# A minibinder for the ribonuclease P protein component

The binder covers a surface of the Halanaerobiales ribonuclease P protein component where helices, strands and loops present a mix of aromatic, aliphatic, polar and positively charged side chains.

Target sequence: MEGVEQGGKCVDSLKNSDFKRVYSKGKSLASRYLVLYYYPNNLDKNRIGFSISKRVGKAVVRNKLRRRLKEIIRLTDNIKSGYDLVFIGRKPSVSLDYHDLKKDVHQLLKRARLLGRRCLL

Starting binder, a helical design of 65 residues: QEEEEEEEALEDLKDIAEQILTYFPGDIGEFMKVFQNMINNDIFPGLSKKKGKKFLYYLIKKLLQ

In silico complex, binder last:
Amino acid sequence: MEGVEQGGKCVDSLKNSDFKRVYSKGKSLASRYLVLYYYPNNLDKNRIGFSISKRVGKAVVRNKLRRRLKEIIRLTDNIKSGYDLVFIGRKPSVSLDYHDLKKDVHQLLKRARLLGRRCLL
Amino acid sequence: QEEEEEEEALEDLKDIAEQILTYFPGDIGEFMKVFQNMINNDIFPGLSKKKGKKFLYYLIKKLLQ
């Protein structure tokens, strides 16, 4: 599926070499639940990676968290373009419901100044 | 309670370090810089920067053996 968002930005998956660059050169912010790394990629799109350790939970739990993070990012239509992003899942994140997880993701993106305005001035 | 918070922070640090290390095969120096920056940015609340750095060196020695 992953349809093209009208007026939105393309979001691709990061490759392994991109993770190293983002961790090495990027900036990081954290909450109790997630760590966010971000770095400019000089493209007209964003690329998103998720890192969720086996210590966070069993595969079903980790896949659920990954899917929810992917959904939150896909539905956030005002993320500034041209960045590689990595979200690292911390163990407490598996206890959040979807609303609180989305709030945490948006707060991190806002703190990183990666959220734009929906209306242009 | 401080000891419990510190123990949880050390486990969190270990978990994240193990995840990130997989992207730095043969690049221990660069990995160390990435993780020292995390500690300096207070990614691990409840863990002093001195203790975090000490644990990081311990973890690296274990992973390299």

All structures here are predicted, and every outcome comes from comparing computed interfaces, not from measurement. Each mutant is made from, and judged against, the best design so far, called the parent sequence.

## Helix 1 beside target Arg55

Binder Glu11 forms a salt bridge with target Arg55. What does Glu11→Ala do?

The modelled interface improves, and Ala11 joins the parent sequence. Alanine rests against Arg55, while binder Glu8 takes up the salt bridge. The charge at position 11 is probably dispensable because another acid, about a helical turn away, can serve the same arginine.

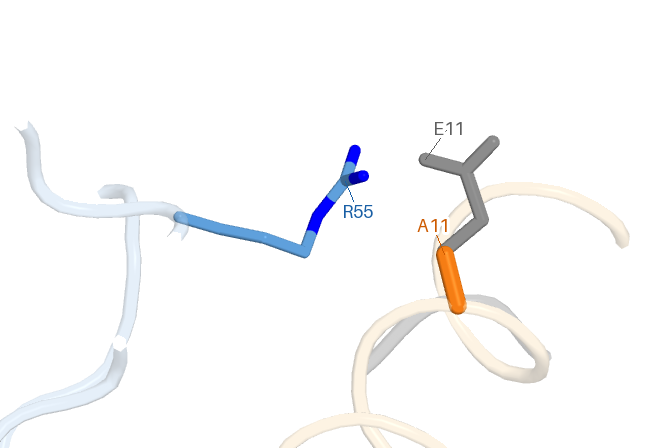
Glu11→Ala beside target Arg55, with the old side chain in gray, the new one in orange and the target in blue. Only one of the repeated predictions is pictured each time, with dashes for its possible hydrogen bonds; a bond that most other predictions lack is treated as absent in the text.

## The loop after helix 2

Binder Phe44 only grazes target Arg90. How does Phe44→Tyr fare?

This mutant ranks far worse, so Phe44 stays. Tyrosine makes the same marginal contact, but binder Met38 loses its packing against target Tyr37. The added hydroxyl may disturb how the loop sits against the rest of the binder.

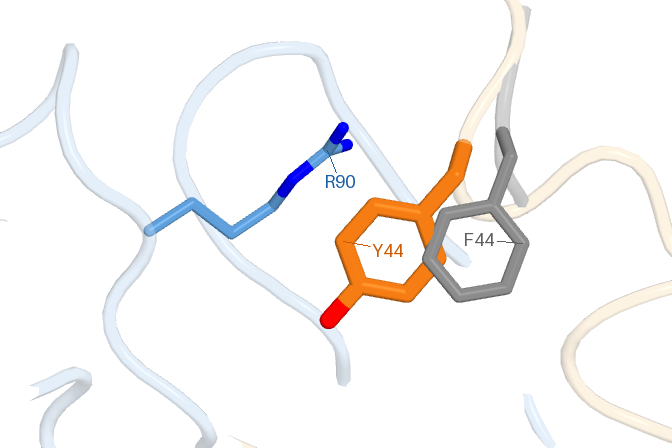
Phe44→Tyr, with target Arg90.

Binder Ile43 lies against target Ala30, and its backbone hydrogen-bonds to target Arg90. What follows from Ile43→Met?

The mutant scores below the parent sequence and is dropped. Methionine keeps both interactions and also reaches target Ser28 and Val35, while binder Ile20 meets target Ile88. The added contacts do not explain the result, though a flexible chain may cost more to hold in place than branched isoleucine.

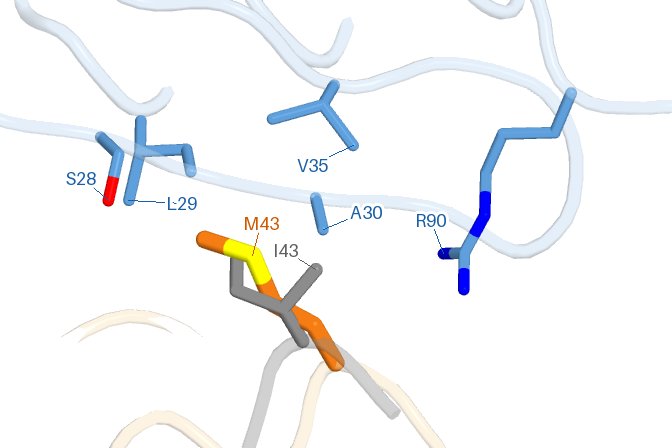
Ile43→Met among target Ser28, Leu29, Ala30, Val35 and Arg90.

## Helix 2 and the adjoining loop

Binder Val34 packs against target Tyr23. What happens with Val34→Arg?

Binding is predicted to weaken, and valine is retained. Arginine leaves Tyr23, lies along target Lys25 and hydrogen-bonds to the backbone of target Ser24, Lys25 and Gly26. Contacts shift elsewhere too: binder Ile16 trades target Ile88 for Val35 and Arg90, and binder Gln19 loses its bond to the backbone of target Ile52. The long, charged side chain seems to push the binder into a less favorable position.

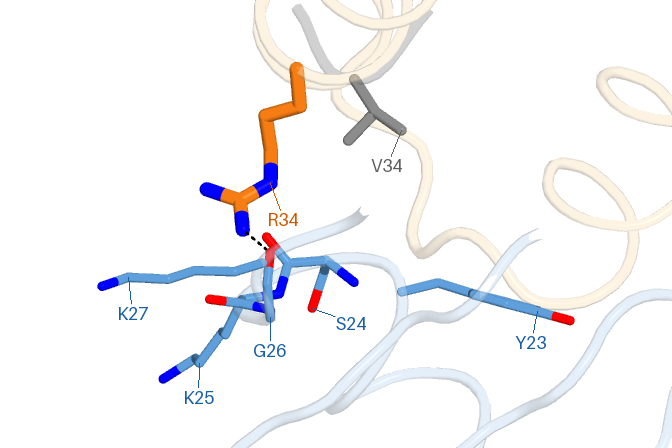
Val34→Arg, with the old binder laid onto the new pose, beside target residues Tyr23 through Lys27.

Back in the loop, what comes of Phe44→Leu, which replaces the binder ring that brushes target Arg90?

The modelled interface deteriorates sharply, and the change is discarded. Leucine has no lasting contact with the target. Binder Met38 again loses target Tyr37, and binder Glu30 loses its bonds to target Lys20 and Ser24. Taken with the tyrosine mutant, this suggests that phenylalanine's exact shape supports the binder's interface from behind.

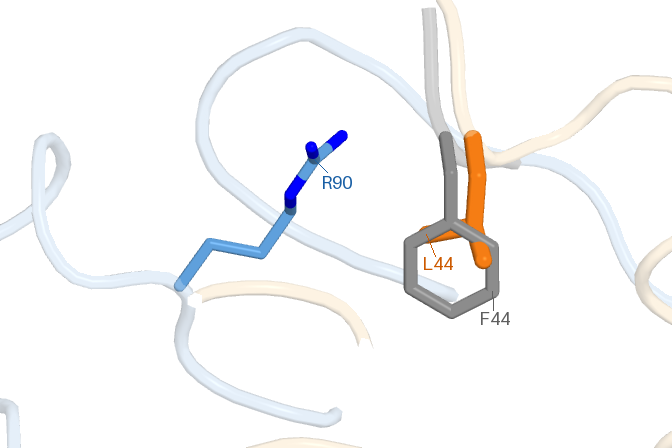
Phe44→Leu, with target Arg90.

How does Val34→Ala, which shortens the binder side chain resting on target Tyr23, compare with the parent sequence?

It ranks far worse, so Val34 remains. Alanine still touches Tyr23 and its backbone hydrogen-bonds to target Tyr37, but binder Glu30 loses its bonds to target Lys20 and Ser24. Since both a longer and a shorter residue do worse, a medium-sized hydrophobic side chain probably seats helix 2 best.

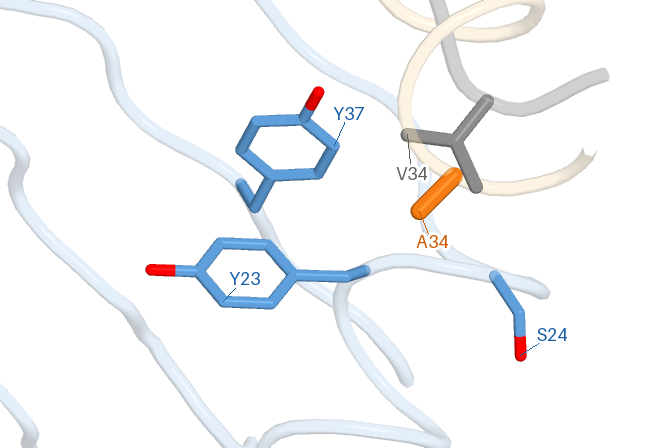
Val34→Ala near target Tyr23, Ser24 and Tyr37.

Binder Glu30 forms a salt bridge with target Lys20, and both touches and hydrogen-bonds to target Ser24. What is the effect of Glu30→Tyr?

The mutant is predicted to bind much more weakly and is set aside. Tyrosine leans on Ser24 but makes neither polar bond. New packing, of binder Phe24 on target Ser24 and binder Val34 on target Tyr37, apparently cannot replace a carboxylate beside a lysine and a hydroxyl.

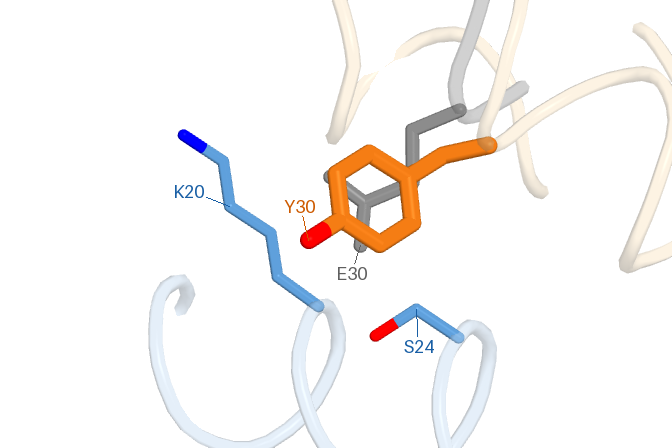
Glu30→Tyr, with target Lys20 and Ser24.

## The contact face of helix 1

The binder's own Tyr23 nestles among target Asn16, Phe19, Lys20 and Tyr23. Where does Tyr23→Phe rank?

It ranks about level with the parent sequence, which keeps tyrosine. Phenylalanine touches the same residues, although the salt bridge from binder Glu30 to target Lys20 disappears. The ring seems to matter more than the hydroxyl, and that bridge alone may not be essential.

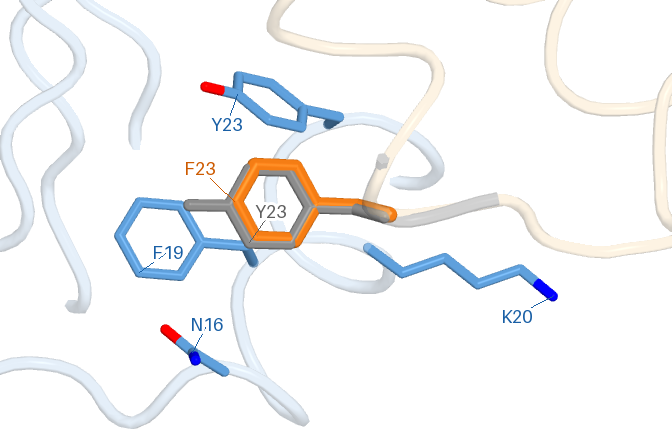
Binder Tyr23→Phe among target Asn16, Phe19, Lys20 and Tyr23.

Binder Asp12 pairs its charge with target Arg90. What does Asp12→Trp bring?

The modelled interface deteriorates, and Asp12 stays. Tryptophan lies against target Arg55 and Arg90, and some packing is gained elsewhere. However, Arg90 loses both the salt bridge and its hydrogen bond to the backbone of binder Ile43, and binder Glu30 parts from target Lys20. Bulk is likely a poor substitute for polar partners around this arginine.

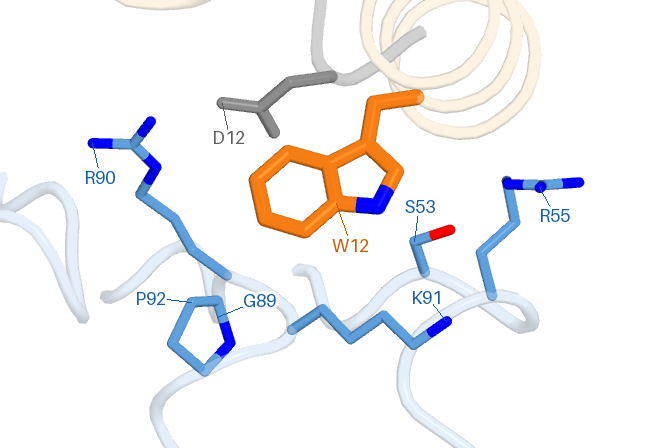
Asp12→Trp near target Ser53, Arg55 and Gly89 through Pro92.

## Behind and beside the interface

Binder Leu10, in helix 1, makes no consistent contact with the target. How does Leu10→Lys turn out?

The mutant scores above the parent sequence and replaces it. Lysine does not engage the target either, so contacts offer no explanation. A charged side chain might simply suit this glutamate-rich stretch of helix.

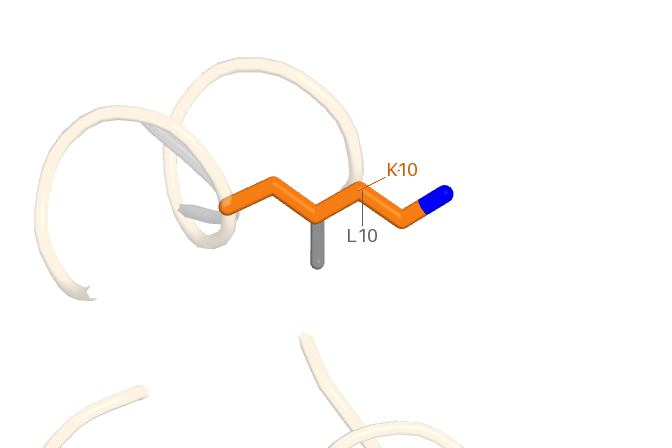
Leu10→Lys, with no target residue near enough to draw.

Binder Phe35, in helix 2, also lacks a regular partner on the target. What results from Phe35→Met?

Tighter binding is predicted, and Met35 is carried forward with Lys10 and Ala11. Methionine likewise stays off the target, and binder Tyr23 ceases to touch target Lys20. The gain may come from packing within the binder next to Val34, but the contacts do not establish this.

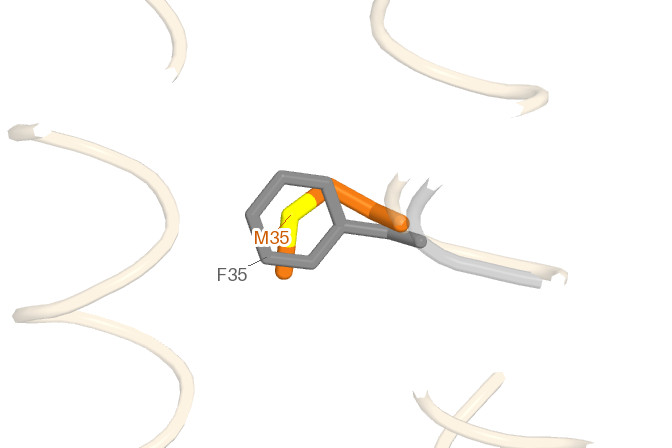
Phe35→Met, with no target residue within drawing range.

In this updated parent sequence, binder Phe44 still just skims target Arg90. What does Phe44→Tyr do here?

Once more it ranks far worse and is rejected. Tyrosine skims Arg90 too, and this time no contact is lost elsewhere. The earlier separation of binder Met38 from target Tyr37 is therefore unlikely to be the whole explanation.

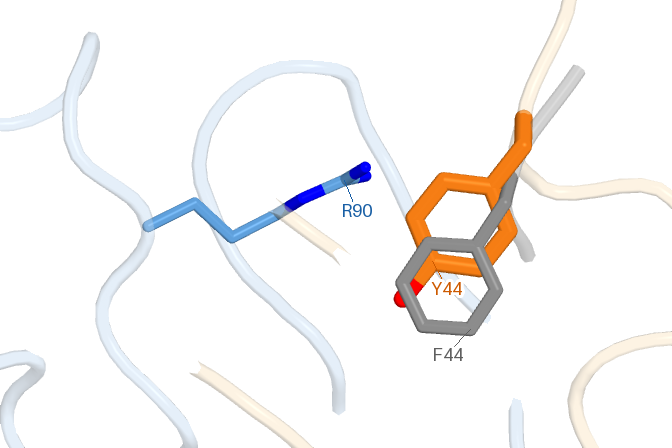
Phe44→Tyr, shown with target Arg90.

Binder Glu18, in helix 1, has no settled contact with the target. How does Glu18→Met compare?

Predicted binding is about the same, and Glu18 is kept. Methionine finds no target partner either, which suggests that the charge here matters little to the interface.

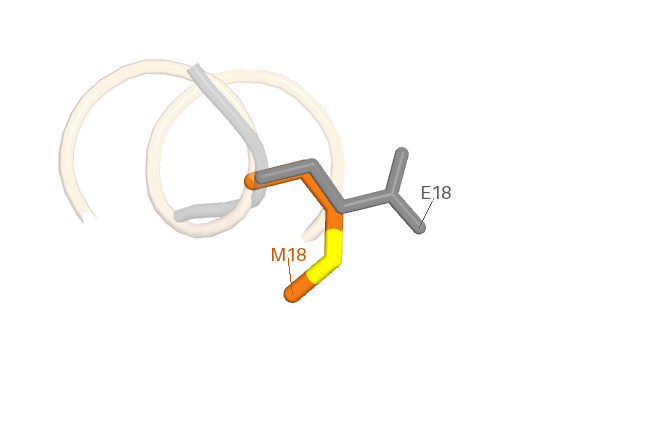
Glu18→Met, with no target residue close enough to show.

And what of Leu13→Met, at another helix 1 position with no sustained target contact?

The modelled interface is essentially as good as before, and Leu13 remains. Methionine adds no contact of its own, though binder Ile43 now reaches target Val35. One hydrophobic side chain probably stands in for another of similar size.

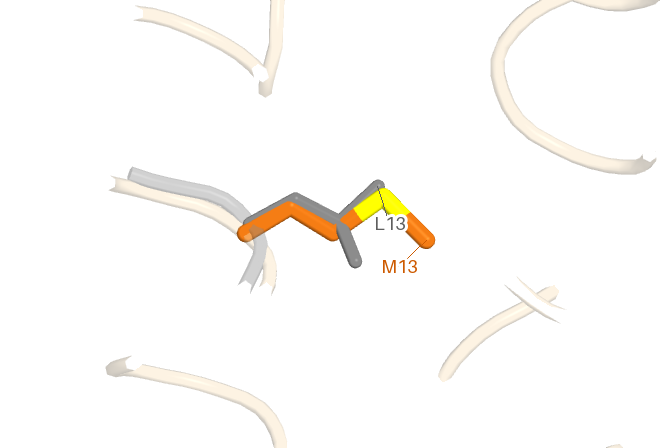
Leu13→Met, with no target residue near enough to appear.

## Helix 3, away from the contact face

Binder Leu59 does not regularly touch the target. What is the outcome of Leu59→Ile?

The mutant scores on a par with the parent sequence and is not adopted. Isoleucine also stays clear of the target, and the binder appears to tolerate its different branching.

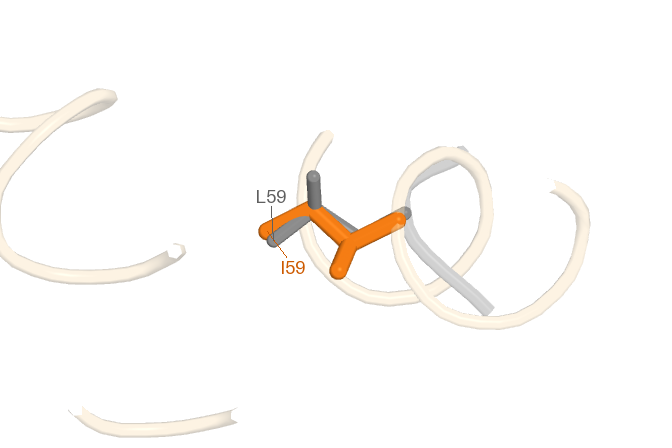
Leu59→Ile, with no target residue close enough to draw.

Binder Lys51 has no stable target partner either. What does reversing its charge with Lys51→Glu do?

The ranking hardly moves, so Lys51 stays. Glutamate gains no contact, and is presumably too far from the target's basic residues to benefit from them.

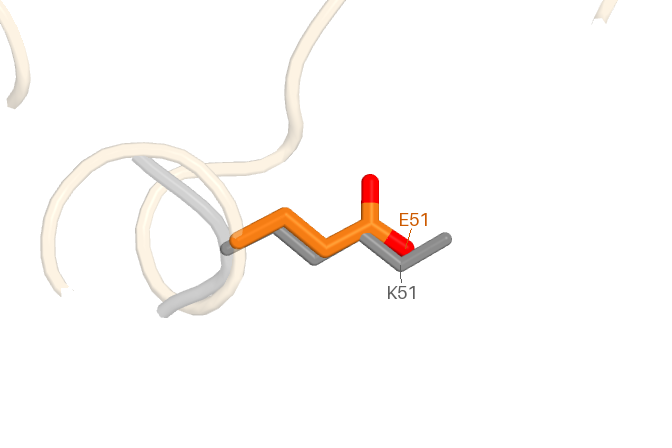
Lys51→Glu, with the target too distant to draw.

## Helix 1 beside target Ser53

Binder Asp15 hydrogen-bonds to target Ser53 and rests against target Arg55. How does Asp15→Ala fare?

It is predicted to bind about as tightly, and the parent sequence keeps Asp15. Alanine retains the contact with Arg55 but gives up the hydrogen bond. That bond may be worth little because water can satisfy the same polar groups.

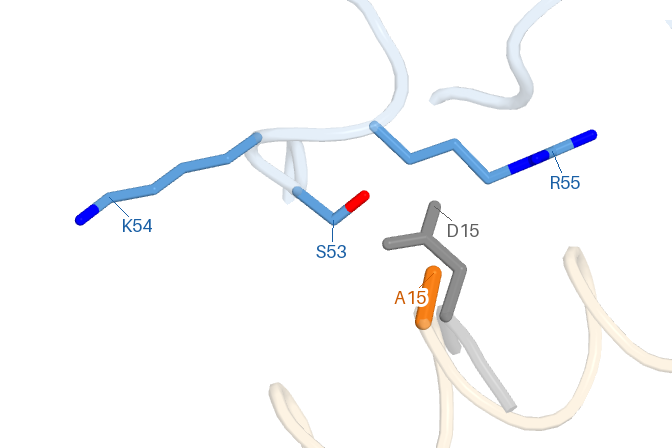
Asp15→Ala beside target Ser53, Lys54 and Arg55.

## The whole interface

The best design carries Leu10→Lys, Glu11→Ala and Phe35→Met. It ranks far better than the starting binder, and its interface is predicted with confidence.

Its sequence: QEEEEEEEAKADLKDIAEQILTYFPGDIGEFMKVMQNMINNDIFPGLSKKKGKKFLYYLIKKLLQ

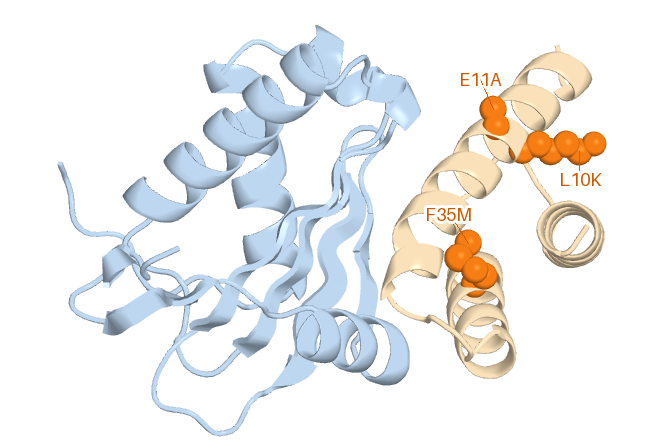
The final complex, with the target in pale blue, the binder in pale orange and the side chains that differ from the start as orange spheres.

The predictions favor a hydrophobic center. Binder Ile20, Tyr23, Phe24 and Val34 gather around target Tyr23, while binder Ile16, Met38 and Ile43 cover target Ile88, Val35, Tyr37 and Ala30 on the strands. Of the residues tried, valine suits binder position 34, isoleucine suits 43, and either tyrosine or phenylalanine serves at 23.

Around this center, they favor acids that meet the target's basic and polar groups: binder Glu8 with Arg55, Asp12 with Arg90, Asp27 with Lys20 and Glu30 with Ser24. Binder Gln19 and Asn41 add hydrogen bonds to target Ser51 and Ser28, though no mutant tests them, or Glu8 and Asp27. Not every acid is needed, since alanine ranks better at binder position 11 and about the same at 15.

Residues with little or no target contact also count, with Lys10, Met35 and especially Phe44 preferred in the binder. The predictions argue against replacing Asp12 or Glu30 with a bulky aromatic, putting alanine or arginine at 34, or exchanging Phe44 even for tyrosine or leucine.